The target is a glyoxalase-like domain-containing protein.

Target sequence: MVAPLWGPTLDCPEPLELATFYQRICGGSIAAADETFVELRLDGVSLGFQRDLNHRAPTWPDPRVPQQCHLDFKTADLDATEAEVIAAGATKTVLQPSPAVFRVYLDPAGHAFCLTTWGTPAGPPESR

Starting minibinder sequence: MSELERDIVRLVRELIQLMEDFVRFLEEHGPEGPAPQQIIAFYRRIIAMFIRSIAEHLEELRRQ

Folding the sequences together gives this model.
């Protein structure tokens, strides 16, 4: 390994607002906050939020405005977690092709993300 | 049934549901166009992840 991953950066009009939204979902600590860039430090990786006053909300799955990335969050309880992300400011999309396994949402800046069961219960850490 | 065995059964059930949902999506929307192709690519990734997870759980079960 020559360059460990720091993490992805998302463009948004209000970096602190978006960082606070994701902190509500996956925890972490807000660090290096200023008006133009906010970091959310997670375990072993960060999310960056870069101010862009000309930000255009992605239209994924329509490609007119391509998504920058698509974050996926694991949960053992889709319904309980959905209630929390909506309370934090997410919008549920209309198209939900597999709602028992994954569900698609928009964050406050319009980036698409999923909640998913993807085979990982909340249990003891897997051995390596 | 062990916890590992229950996990394998759940993963297989979810994979079956994913595959049924994928077929239904294709029947309702067809494969053509940029938006359906994005959804197809997403299904390909998720199905591959489930198959890998099932194989890893089976290997762990074999070691017990």
């Amino acid at each position: 390994m020559v360059a460990p991953l720091w993490g992805p950066t998302l463009d948004c009009p209000e970096p602190l607002e978006l960082a606070t939204f994701y902190q509500r979902i996956c925890g972490g600590s807000i660090a290096a906050a200023d008006e133009t860039f906010v970091e959310l430090r997670l375990d072993g990786v960060s999310l960056g939020f870069q101010r862009d006053l000309n930000h255009r909300a992605p239209t994924w799955p329509d490609p007119r405005v391509p998504q920058q990335c698509h974050l996926d969050f694991k949960t053992a309880d889709l319904d309980a977690t959905e209630a929390e992300v909506i309370a934090a400011g997410a919008t549920k999309t209309v198209l939900q092709p597999s709602p028992a396994v994954f569900r698609v949402y928009l964050d406050p800046a319009g980036h698409a993300f999923c909640l998913t069961t993807w085979g990982t219960p909340a249990g003891p850490p897997e051995s390596r | 049934m062990s916890e590992l065995e229950r996990d394998i059964v759940r993963l297989v059930r979810e994979l079956i549901q994913l595959m049924e949902d994928f077929v239904r999506f294709l029947e309702e929307h067809g494969p053509e166009g940029p938006a359906p192709q994005q959804i197809i690519a997403f299904y390909r990734r998720i199905i591959a992840m489930f198959i890998r997870s099932i194989a890893e759980h089976l290997e762990e079960l074999r070691r017990q």

All structures and binding effects described here are computed predictions, and none has been measured.

Let's talk about D to E at position 7, in the binder's first helix, where D7 only grazes the target's P121. The mutation makes no real difference to predicted binding. E7 does rest against P121, probably because it reaches one methylene further with the same charge, but that contact seems to add little. The starting design remains the current lead.

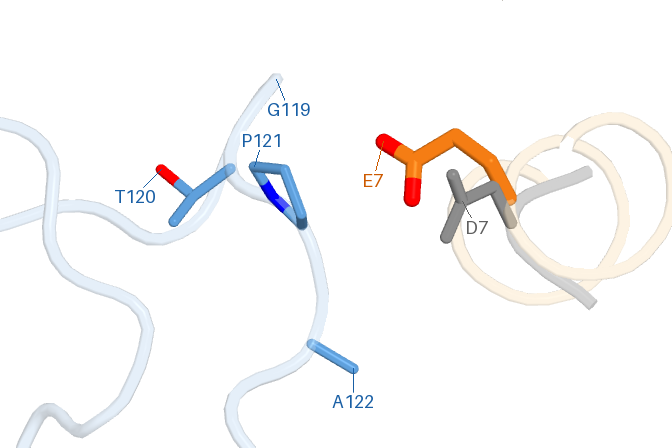
D to E at position 7, with the old side chain in gray, the new one in orange and target residues G119, T120, P121 and A122 in blue. These views use one predicted model apiece and draw its polar contacts as dashes; the description keeps to bonds found in a majority of the models.

The next variant has two mutations in the second helix, P to Y at position 34 and S to N at position 53. P34 lies against the target's P63, while S53 just brushes the target's G119. Scoring the pair suggests poorer binding. The variant cannot be placed reliably on the target, so its contacts are unknown. Losing a compact, rigid proline could be the cause, as could lengthening the side chain at 53, and the two effects cannot be separated.

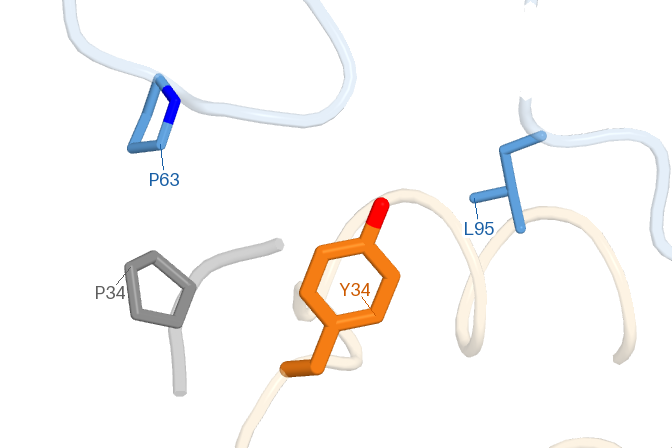
P to Y at position 34, laid onto the earlier design's pose near target residues P63 and L95.

D to E at position 7 returns, now with I to Q at position 46. D7 grazes the target's P121, and I46, in the second helix, sits against the target's F102 and W118. The likely effect of the pair is that binding gets stronger. Q46 keeps the F102 contact and hydrogen bonds to the target's T116, while E7 bonds to the target's T120. Elsewhere, the binder's R10 gains a hydrogen bond to the backbone of target T117, and its L11 and I39 meet target W118 and P97, respectively. The binder's Y43 loses its bond to target S98.

Since E7 alone changes little, the gain probably comes from Q46, by itself or together with E7. Glutamine may suit this spot because its carbon stem can lie against an aromatic ring while its amide finds a polar partner. This variant becomes the current lead, carrying both mutations.

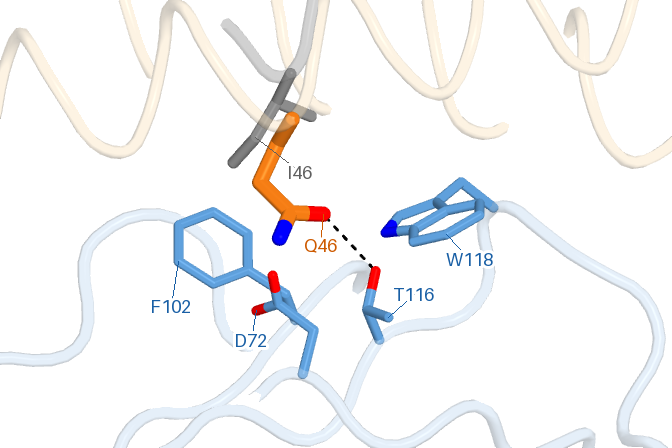
I to Q at position 46, with target residues D72, F102, T116 and W118.

In the current lead, the binder's S53 hydrogen bonds to the backbone of the target's W118. Changing S to Y at position 53 is expected to weaken binding greatly. No dependable bound structure emerges. Tyrosine also has a hydroxyl, but holds it at the far end of a large ring, which probably cannot fit where serine approaches the target's main chain. S53 stays.

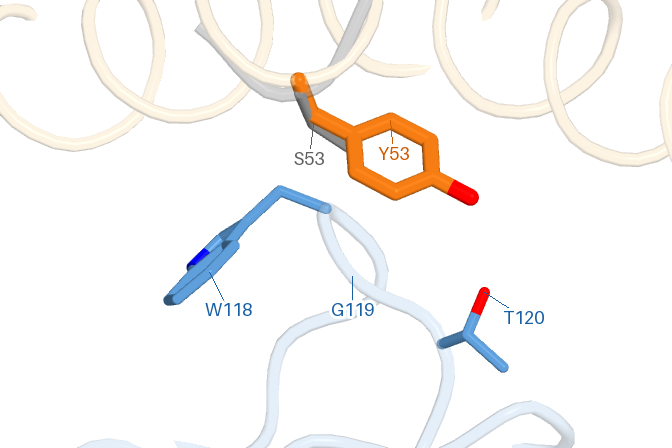
S to Y at position 53, laid onto the earlier design's pose beside target residues W118, G119 and T120.

Let's talk about R to A at position 45. R45, in the second helix, forms a salt bridge with the target's D72, and both leans on and hydrogen bonds to the target's H70. The mutation hurts predicted binding badly and leaves the binder's placement uncertain. A methyl group offers neither the positive charge to pair with D72 nor the length to lie along H70, which plausibly explains the loss. R45 is kept.

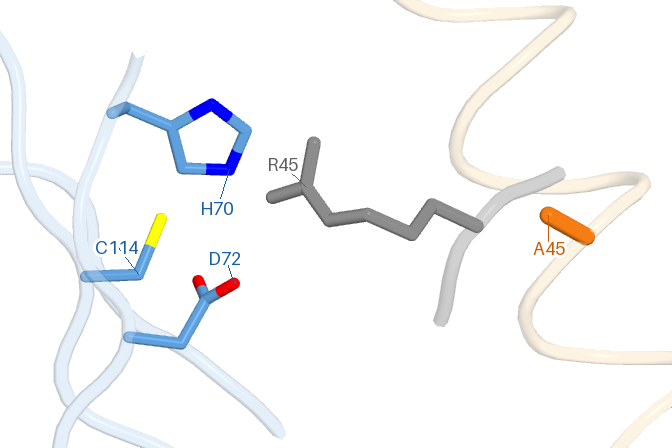
R to A at position 45, with target residues H70, D72 and C114.

Another variant alters the first helix, with L to V at position 11 and Q to I at position 17. L11 touches the target's W118, and Q17 its V101. Scoring these mutations suggests poorer binding. I17 still meets V101, but V11 lies against target G119 instead of W118, and the binder shifts. Its E7 and R10 lose their hydrogen bonds to target T120 and the T117 backbone. Valine may be too short to reach the tryptophan, and both new residues are beta-branched, which helices tend to disfavor. Neither can be blamed alone, and neither is carried forward.

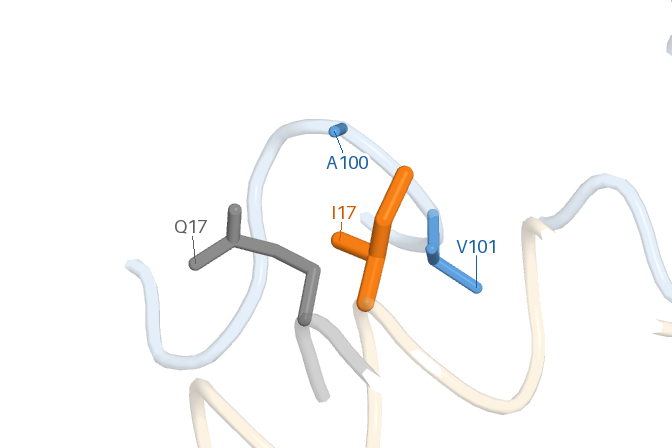
Q to I at position 17, with target residues A100 and V101.

Next comes F to W at position 42, in the second helix, where F42 nestles among the target's W60, H70, F102, V104 and C114. The likely effect is that binding gets much weaker. There is no trustworthy model of the new contacts. With so many neighbors already around the phenyl ring, the larger indole probably has no room. The current lead is unchanged.

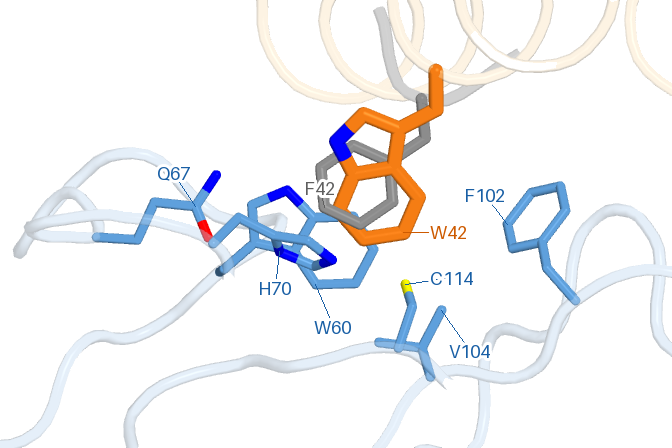
F to W at position 42, among target residues W60, H70, F102, V104 and C114.

S to V at position 53 replaces the serine that bonds to the backbone of the target's W118. It is expected to weaken binding greatly, and the complex cannot be modelled with confidence. Valine is far smaller than tyrosine, but it is branched and has no hydroxyl. Taken with the tyrosine and, less directly, the asparagine variant, this suggests that the position needs a side chain both small and able to hydrogen bond. Serine is retained.

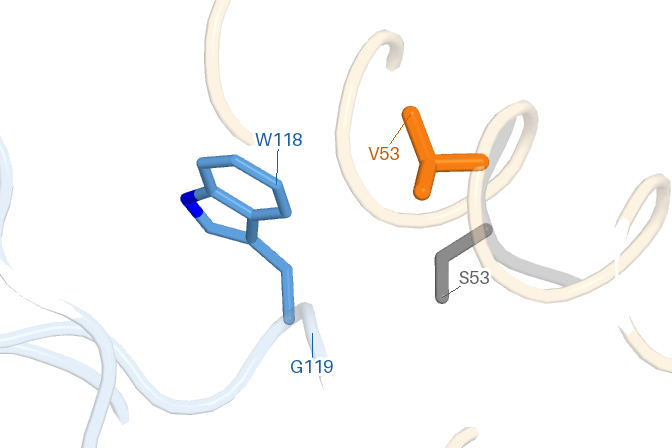
S to V at position 53, laid onto the earlier design's pose beside target residues W118 and G119.

Let's talk about F to L at position 42, which replaces the ring surrounded by the target's W60, H70, F102, V104 and C114. It helps predicted binding a great deal. L42 stays in touch with W60, F102 and C114. The binder's Q38 gains a hydrogen bond to target W60, and its Q46 gains one to target D72, while the bonds from binder E7 to target T120 and from binder R45 to target H70 disappear.

Leucine touches less of the target than phenylalanine, yet the order of leucine, phenylalanine and tryptophan follows size. A smaller, more flexible hydrophobic side chain may let the helix settle so that its polar neighbors reach their partners. This variant becomes the current lead.

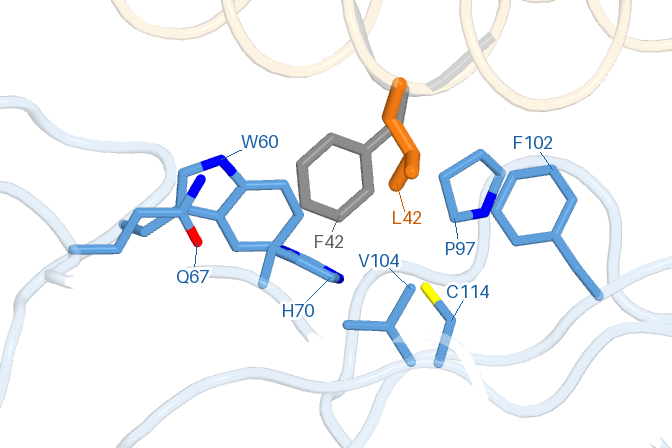
F to L at position 42, among target residues W60, H70, F102, V104 and C114.

The binder's R45 now lies along the target's H70 and keeps its salt bridge to the target's D72. Scoring R to H at position 45 suggests poorer binding. H45 makes a hydrogen bond to D72 in place of the salt bridge. The binder's L42 picks up contact with H70, but its A35 leaves target P61 and its Q38 loses the bond to target W60. Histidine is shorter and mostly uncharged, so it probably does only part of arginine's job. The mutation is dropped.

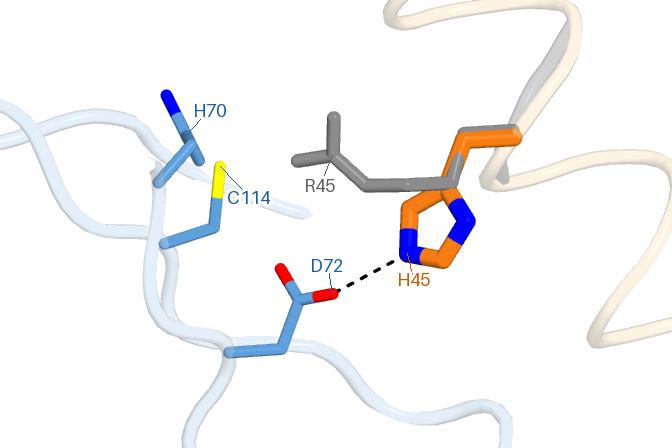
R to H at position 45, with target residues H70, D72 and C114.

E to Q at position 3 removes a negative charge near the start of the first helix, where E3 has no lasting contact with the target. The likely effect is that binding gets neither stronger nor weaker. Q3 finds no stable partner either, so the position appears to lie outside the interface. The current lead keeps E3.

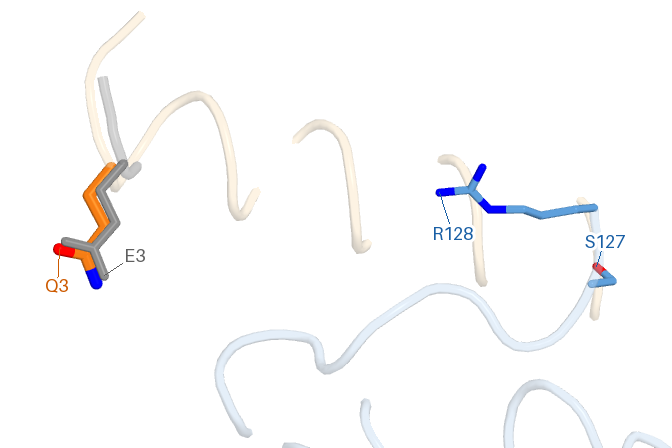
E to Q at position 3, with target residues S127 and R128.

E to Q at position 7 makes the same swap one turn along the helix, where E7 now only skims the target's T120. It is expected to leave binding about as it is. Q7 settles against the target's P121. As with the earlier single mutation here, a light contact changes to little effect, which suggests that the charge at 7 matters little. E7 stays.

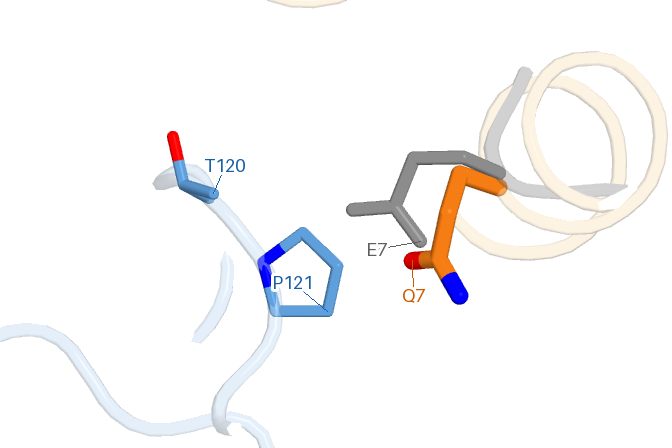
E to Q at position 7, with target residues T120 and P121.

Let's talk about M to V at position 49, in the second helix, where M49 rests on the target's W118. It hurts predicted binding. V49 still touches W118, but the binder's Q46 loses its hydrogen bond to target D72, and its S53 loses the one to the W118 backbone. A long, flexible methionine may fit against the indole in a way that keeps these neighbors aligned, which a short, branched valine cannot easily copy. M49 is kept.

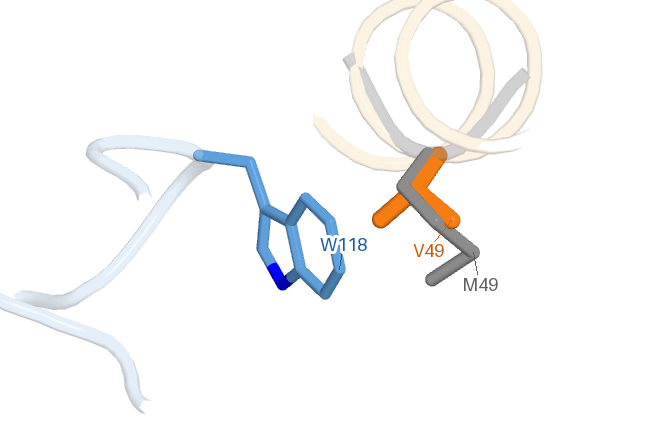
M to V at position 49, with target residue W118.

In the first helix, E14 touches the target's V101 and hydrogen bonds to its T117. Scoring E to N at position 14 suggests better binding. N14 makes the same contacts, while the binder's E7 regains its bond to target T120 and its Q46 comes to lie against target W118. The contacts at 14 do not themselves explain the gain, though a shorter, neutral amide may hold T117 at closer range and cost less to remove from water. This variant becomes the current lead.

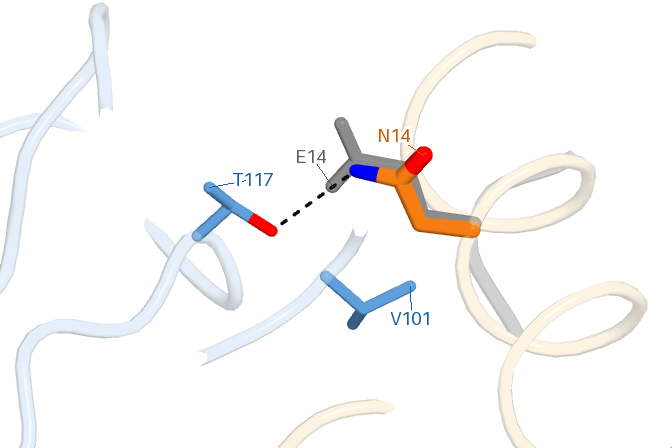
E to N at position 14, with target residues V101 and T117.

The next variant combines Y to V at position 43 with R to T at position 45. Y43 lies against the target's P97 and hydrogen bonds to its backbone, while R45 contacts target H70 and pairs with target D72. The likely effect is that binding gets much weaker. No reliable arrangement of the complex is found. Both replacements are short and beta-branched, and probably cannot reach the old partners. Losing R45 is costly in other variants, so the share due to position 43 is unknown. Neither mutation is kept.

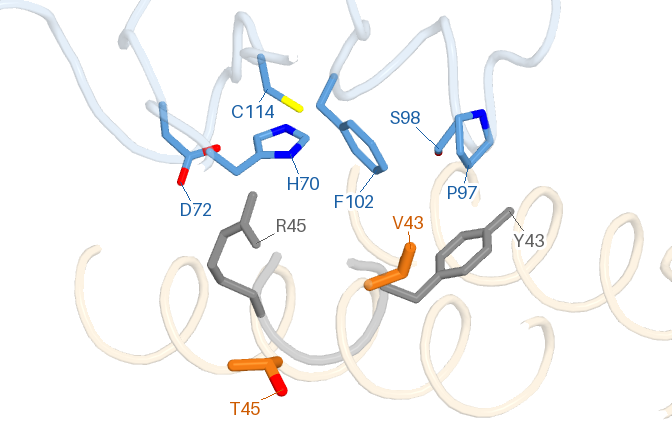
Y to V at position 43 and R to T at position 45, laid onto the earlier design's pose near target residues H70, D72, P97 and S98.

L to F at position 18 changes a first-helix residue that sits against the target's V101 and F102. It is expected to weaken binding greatly. F18 keeps both contacts and also reaches target S98, while the binder's Q46 loses touch with target W118. These modest changes do not account well for so large a loss, but the rigid ring may prop the binder away from the surface. L18 stays.

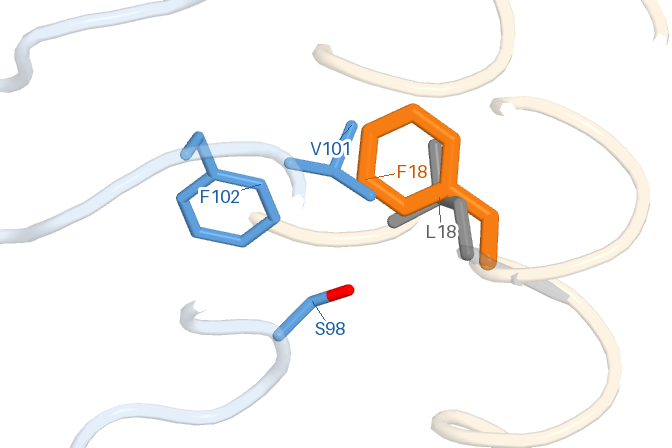
L to F at position 18, with target residues S98, V101 and F102.

Let's talk about L to M at position 4, early in the first helix, where L4 makes no persistent contact with the target. Predicted binding is essentially unchanged. M4 does not engage the target either, and exchanging similar hydrophobic residues away from the interface probably disturbs little. The current lead keeps L4.

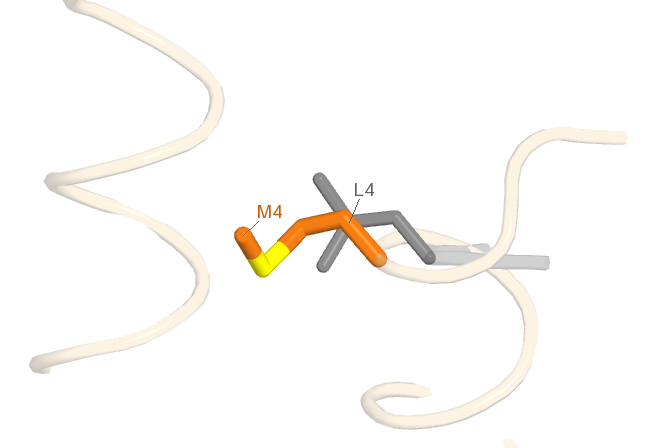
L to M at position 4, with no target residue close enough to be drawn.

The best design overall carries D to E at position 7, E to N at position 14, F to L at position 42 and I to Q at position 46. It is predicted to bind far better than the starting design, and its interface is modelled with confidence.

Final sequence: MSELEREIVRLVRNLIQLMEDFVRFLEEHGPEGPAPQQIIALYRRQIAMFIRSIAEHLEELRRQ

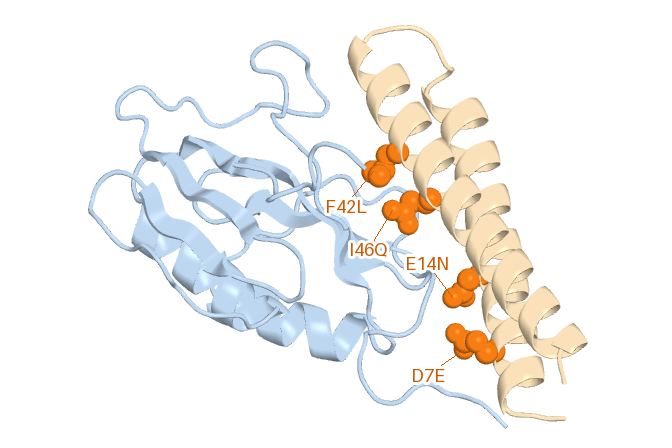
The final complex, with the target in pale blue, the binder in pale orange and the side chains that differ from the start as orange spheres.

The predictions favor a binder whose second helix combines moderately sized hydrophobic residues with well-placed polar ones. Position 42 does best with leucine against the target's W60, F102 and C114. Position 45 favors a long, positive arginine for target D72, and position 46 appears to suit glutamine, which bonds to target D72 and T116 while touching F102 and W118. The target's W118 is best served by a flexible methionine at 49 and a small serine at 53 that bonds to its backbone. The binder's P34, A35, Q38, I39 and Y43 cover the target loops around W60 and P97, though none is varied alone.

On the first helix, the predictions favor a short, neutral amide at 14 for target T117 and leucine at 18 for target V101 and F102. The binder's L11 and Q17 are supported only as a pair, while positions 3, 4 and 7 tolerate conservative changes. The changes to avoid, by these predictions, are aromatic bulk at 18 or 42, anything larger than serine at 53, loss of the arginine at 45, and a short, branched side chain at 49.